Scientist: The target is a DUF306 domain-containing protein from Betaproteobacteria, possibly just one domain of it. The binder is an 82-residue minibinder.

Target sequence: MNTANTARSLAVLAVAALLAACSGKGMTPFTKIDGSDPGALGKMDGSWTVINTGDTKVEGMTPPAVVVFDTRAKAVTGFDGCNDFKGSYSFDQGLLKAKVSSTRRACTSDMARTISARLGDLFTQGAEVVDTSFMGAHVLMLKNAGGDVRMGSTEVLRKP

Starting binder: QEIIDIDFKPKDLKIFESPEANPNEKLLGLKVEGDNLIAKFLYNGKTYQVKLSKSDYGKGFKSWEELEHKIKIKFAYYLSQQ

Predicted structure:
């Protein structure tokens, strides 16, 4: 029985070959980030610019809304469109949650108000996190039953 | 619709290089049409076009690296919806 499984080194090689063989067909650009895999969690690290709330494209917002994850410190900071925020995040049964404190400035546009409210709901209620990659650029989606935001990796100039 | 490669000096073209690119993802060309940029990409054997308008790059860009990043982000956003 065990020798048959071992004689199917093909099973071990097939697992490796299956993973390798699938790389040429239908590899998806998506990575779910549920907090359980350090490699996947690393894809959440860094600065993210909000580019969409649901189907609504963010245009002309100055300054842009930005979310920064520090995965070493389990910290989240940024600007939600209205207010600067700072705090910590955690994963609760695969969902991102965050406790933040924020400044108390008035929102200057309906778009800013929408983003601020959406991020607050995502952080409070919990959000599924999915990374999409293309040629070294990434879009991070935070989503729950209330809606979603998509964020592009903020450009990091190659030379400071 | 046609894509015209922008032919810059090799160091100027460095912004189209990505160390994380896989063999199924490639920038094929970049064309200027008025205030828009049209980028053509190879993704999994198919060719796609992406338009970058002034609202996508704002008042401009600080470097070709910034422009390249914004173009790639727009296509990653498209993929995130598929």
């Amino acid at each position: 029985m065990n020798t048959a499984n071992t004689a199917r080194s093909l099973a071990v090689l097939a697992v490796a070959a299956l993973l390798a063989a699938c790389s040429g067909k239908g590899m998806t650009p998506f990575t779910k980030i549920d907090g359980s895999d350090p490699g996947a969690l690393g894809k959440m690290d860094g600065s993210w610019t909000v580019i969409n709330t649901g189907d609504t494209k963010v245009e002309g917002m100055t300054p842009p809304a930005v979310v920064v994850f520090d995965t070493r410190a389990k910290a989240v900071t940024g600007f939600d469109g209205c207010n600067d925020f700072k705090g910590s995040y955690s994963f609760d049964q695969g969902l991102l949650k965050a406790k933040v404190s924020s400044t108390r400035r008035a929102c200057t546009s309906d778009m800013a108000r929408t983003i601020s409210a959406r991020l607050g709901d995502l952080f409070t209620q919990g959000a599924e996190v999915v990374d999409t990659s293309f040629m070294g650029a990434h879009v991070l989606m935070l989503k729950n039953a209330g809606g979603d935001v998509r964020m592009g990796s903020t450009e990091v100039l190659r030379k400071p | 619709q046609e894509i015209i490669d922008i032919d810059f000096k090799p160091k100027d073209l460095k912004i189209f290089e990505s160390p994380e690119a896989n063999p199924n993802e490639k920038l094929l060309g970049l064309k200027v049409e008025g205030d828009n940029l049209i980028a053509k990409f190879l993704y999994n054997g198919k060719t796609y076009q992406v338009k970058l308008s002034k609202s996508d790059y704002g008042k401009g860009f600080k470097s070709w690296e910034e422009l390249e990043h914004k173009i790639k982000i727009k296509f990653a956003y498209y993929l995130s919806q598929q």

What is the site like?

Colleague: It spans several strands and their adjoining loops. The target offers nonpolar side chains such as I51, F134, M135 and V139, alongside charged K57 and R150. The binder meets them with a helix, two strands and a loop. All structures and binding outcomes here are computed estimates, and none has been measured.

Scientist: With the starting binder as the working design, what does H69->I do?

Colleague: Computed binding goes down sharply. In the binder's helix, H69 rests against the target's S153 and hydrogen-bonds to its backbone. Isoleucine's side chain cannot make that bond, which may explain the drop, though the variant has no reliable placement to inspect.

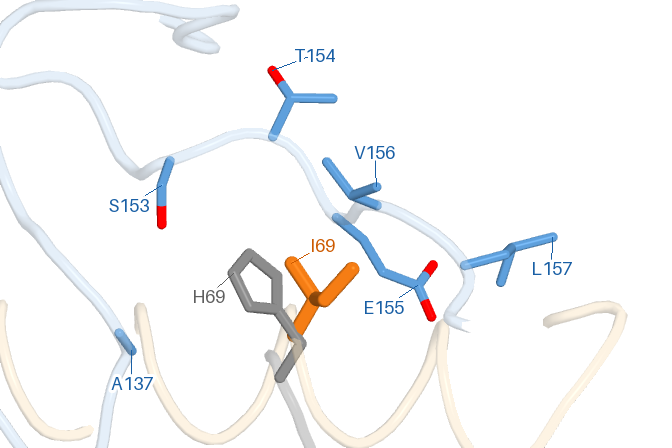
H69->I overlaid on the earlier pose near target S153 to L157, with the old side chain gray, the new one orange and target residues blue. Each close-up shows one of several predicted models, with close polar atoms joined by dashes; the description keeps to bonds found in a majority of the models.

Scientist: And S80->I, farther along the helix?

Colleague: That comes out far behind in the prediction. S80 sits against target T132 and hydrogen-bonds to R150 through both side chain and backbone. The variant's position is uncertain, but losing the hydroxyl and adding branched bulk could both hurt.

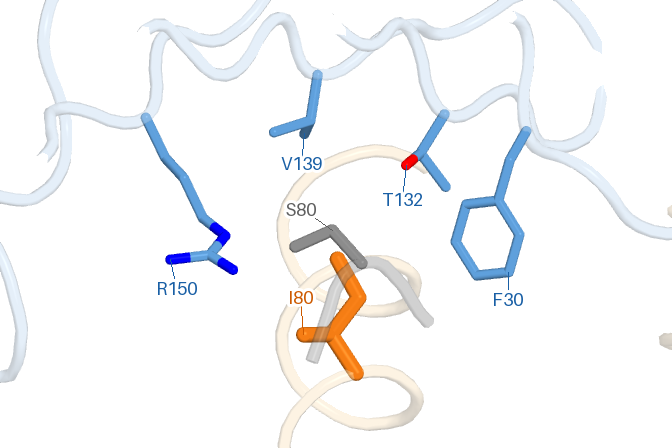
S80->I overlaid on the earlier pose, with target T132, V139 and R150.

Scientist: What about E25->Q, in the binder's first strand?

Colleague: It brings a large fall in computed binding. E25 lies against target F134 and hydrogen-bonds to the backbone of M135. Glutamine has a similar shape and can also accept hydrogen bonds, so the charge may matter. With no trustworthy complex for the variant, that remains an inference.

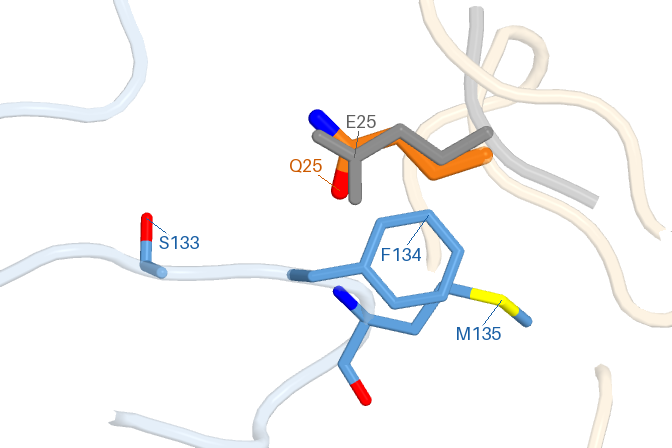
E25->Q overlaid on the earlier pose, with target S133, F134 and M135.

Scientist: How does E20->S fare?

Colleague: Far behind in the prediction, and without a settled binding arrangement. E20 is in a binder loop and makes no consistent contact with the target, so the contacts don't explain this.

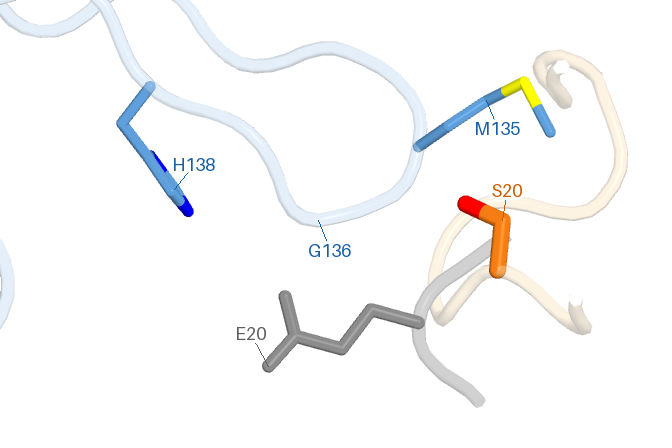
E20->S overlaid on the earlier pose, near target M135, G136 and H138.

Scientist: Suppose position 25 becomes nonpolar, with E25->L?

Colleague: Computed binding goes down steeply, and the variant cannot be placed reliably. Leucine might suit the target's F134 ring, but it cannot replace glutamate's hydrogen bond to M135. Taken with glutamine, this suggests a preference for the carboxylate itself.

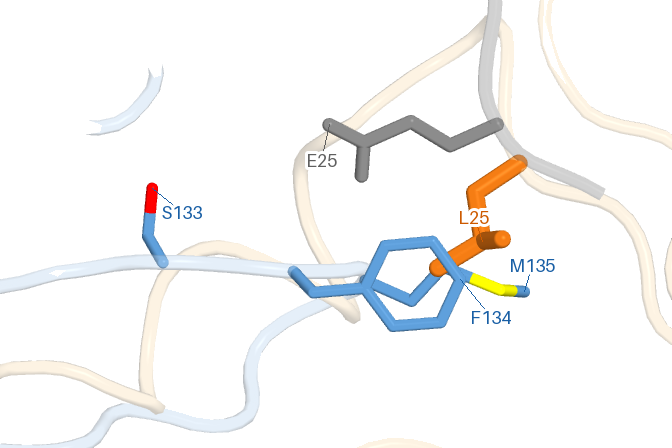
E25->L overlaid on the earlier pose, with target S133, F134 and M135.

Scientist: What happens with I73->Y?

Colleague: The prediction puts it a long way behind. The helix's I73 nestles against target A137, V139 and G152. Small residues like these let a helix approach closely, so a tyrosine ring may not fit, although no dependable structure confirms that.

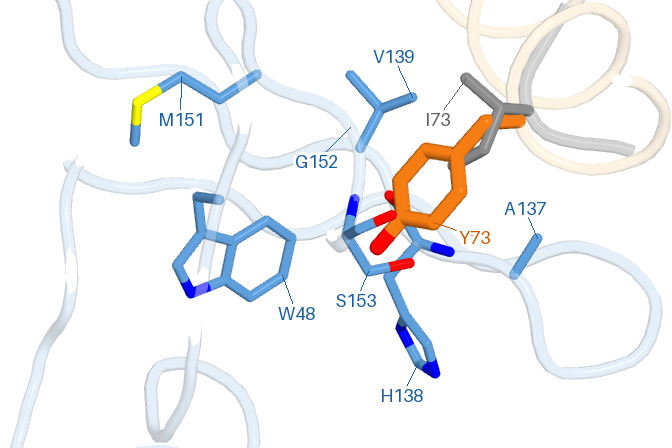
I73->Y overlaid on the earlier pose, with target residues including A137, V139 and G152.

Scientist: Now take K14->R, E66->I and Y77->T together.

Colleague: That variant comes out behind in the prediction. In the helix, Y77 covers target I51, N52 and R150 and hydrogen-bonds to N52, whereas the shorter threonine only grazes that patch. Loop position 14 has no lasting contact either way, while helix position 66 gains one with target K159.

The binder also shifts. Its F16 reaches target M135, and its K70 meets L157 and bonds to the K159 backbone. However, H69 lets go of S153 and I73 leaves A137. The new contacts apparently don't make up for the old, but no single edit can be blamed.

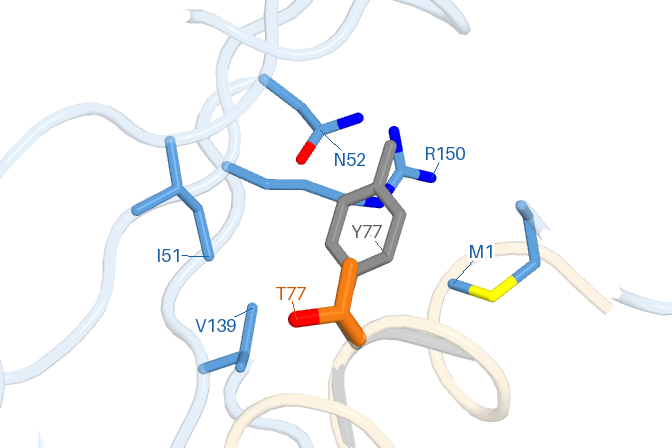
Y77->T with the old binder overlaid on the new pose, near target I51, N52, V139 and R150.

Scientist: And K26->R with H69->Y and Y77->H?

Colleague: Computed binding goes down heavily, leaving no credible placement. K26, in the first strand, only brushes target M135. The other edits replace the rings that hydrogen-bond to target S153 and N52. Changing their reach could disrupt those bonds, but the effects can't be separated.

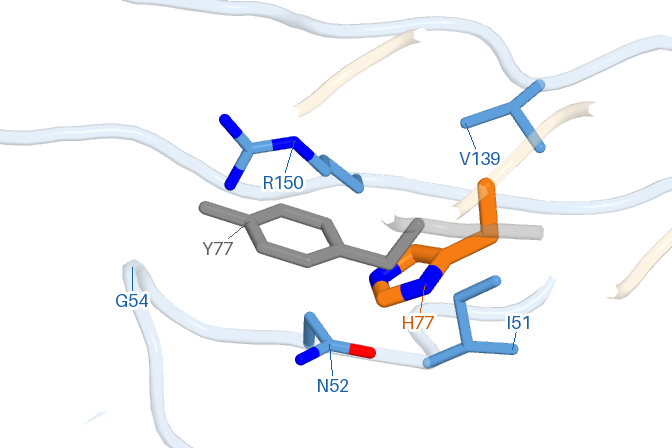
Y77->H, with target residues including I51, N52 and R150.

Scientist: What does S55->K do?

Colleague: It lands far behind in the prediction. S55, in a binder loop, touches target E59. Lysine might seem a natural partner for that acid, but it is long and would also bring positive charge near target K57. Either could hurt, though the variant's geometry is unresolved.

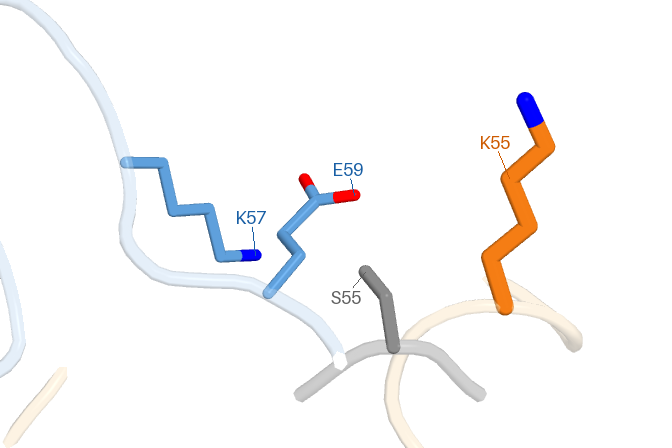
S55->K, with target K57 and E59.

Scientist: How about L27->V, D56->A and L79->F?

Colleague: Together they send computed binding a long way down. In the binder's first strand, L27 only skims target M135. Loop residue D56 forms a salt bridge with target K57, which alanine cannot, and the helix's L79 leans on F134, where a ring might crowd it. With several edits and no reliable complex, the cause stays open.

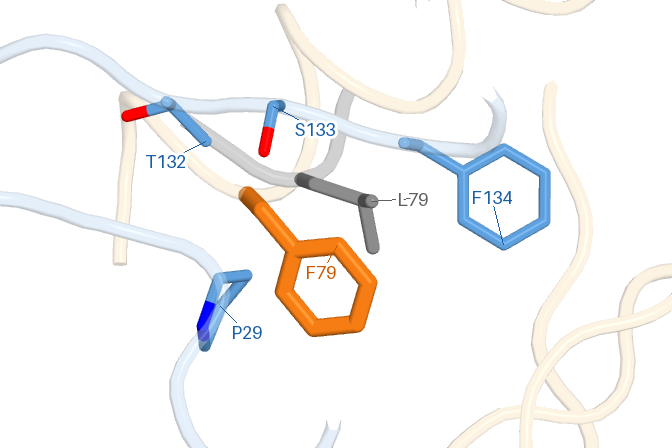
L79->F, with target P29, T132, S133 and F134.

Scientist: And L27->V with E65->T and K72->R?

Colleague: This variant comes out far behind in the prediction, its placement uncertain. L27 and the helix's E65 make only glancing contacts, with target M135 and L157 respectively. K72 lies along target F134, M135 and A137 and hydrogen-bonds to the M135 backbone. Arginine keeps the charge, but its broader tip may fit poorly. The other edits could contribute too.

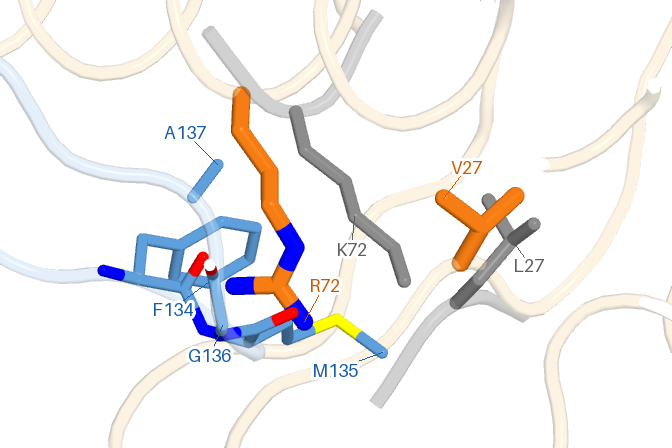
K72->R and L27->V overlaid on the earlier pose, with target F134 to A137.

Scientist: What do A21->S, P23->E and D56->E do, all in binder loops?

Colleague: Computed binding goes up, and the working design takes all three. E56 keeps the salt bridge to target K57, using a longer side chain. Position 21, previously without a regular contact, now brushes target M135, and the binder's unedited E20 settles against M135 too. Position 23 has no stable contact before or after. A better-seated loop is plausible, but no edit earns the credit alone.

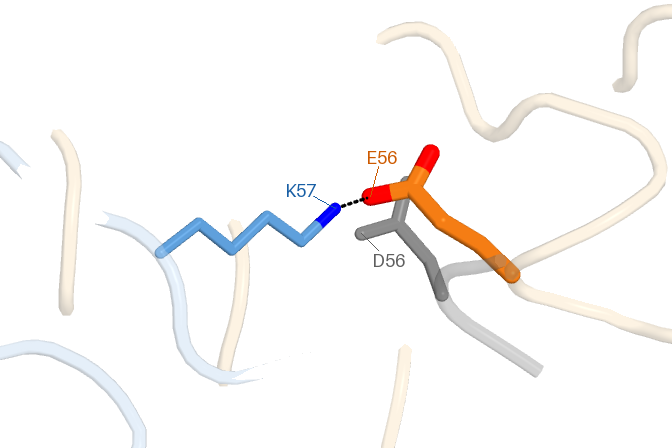
D56->E, with target K57.

Scientist: On that working design, what about N44->D?

Colleague: Computed binding stays about level, so the edit isn't kept. This loop position goes from grazing target M27 to resting against it, and the binder's E25 and Y43 also reach M27. Meanwhile its F41 loses touch with target M135. The gains and the loss may simply cancel.

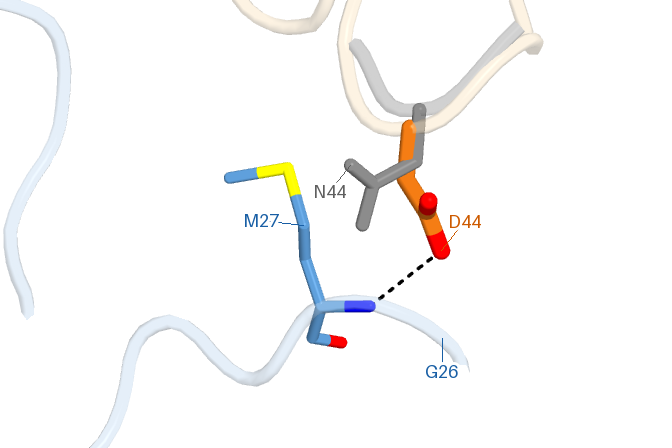
N44->D, with target G26 and M27.

Scientist: And H69->N?

Colleague: It falls far behind in the prediction. In the working design, H69 hydrogen-bonds to the target backbone at S153 and E155 and lies against E155. Asparagine instead contacts V156 and bonds to its backbone. The binder shifts, bringing I73 against target V156 and L157, while F41 loses M135. Hydrogen bonding alone seems insufficient here, and histidine's particular shape may hold the helix in place.

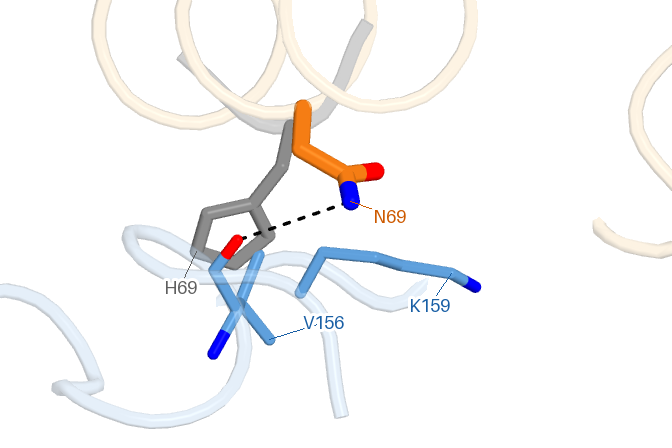
H69->N with the old binder overlaid on the new pose, near target V156 and K159.

Scientist: What about the binder's Y57->L?

Colleague: That comes out ahead in the prediction and joins the working design. Neither tyrosine nor leucine at this loop position consistently touches the target. Next door, though, E56 now lies against target K57 as well as forming the salt bridge. The benefit may be indirect, through the way the loop presents E56.

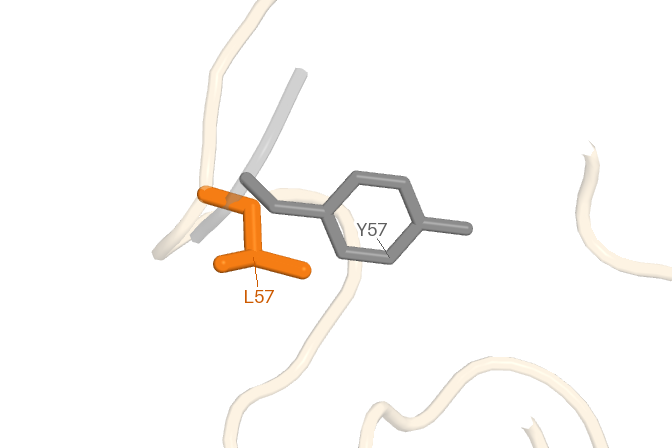
Y57->L, with no target residue close enough to be drawn.

Scientist: Which design is best overall?

Colleague: The one carrying A21->S, P23->E, D56->E and Y57->L. It comes out far ahead of the start in the prediction, with a confidently modelled interface.

Final binder: QEIIDIDFKPKDLKIFESPESNENEKLLGLKVEGDNLIAKFLYNGKTYQVKLSKSELGKGFKSWEELEHKIKIKFAYYLSQQ

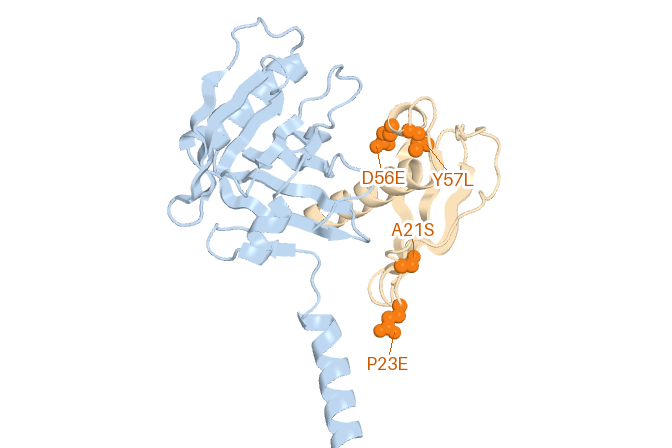
The whole final complex, with the target pale blue, the binder pale orange and side chains that differ from the start as orange spheres.

Scientist: So what does this target want from a binder?

Colleague: The predictions favor surrounding target F134 with aromatic and aliphatic groups, supplied by the binder's F41, Y43, F75, L79 and the stem of K72. Of these, the first three were never varied. They also favor precise partners for the target's backbone: glutamate at 25 and lysine at 72 for M135, and histidine at 69 for S153.

Along the helix, the modelled interface uses compact nonpolar residues at 73 and 76, tyrosine at 77 for target I51 and N52, and serine at 80 for R150. In the loops, it uses E20 against target M135 and an acid at 56 for K57. The support for K72, Y77 and that acid comes only from combined edits and their contacts.

The predictions argue against extra bulk at 73 or 80, lysine at 55, serine at 20, and even similar-looking replacements at 25 or 69. They favor preserving the helix and strand contacts while adjusting the loops around them.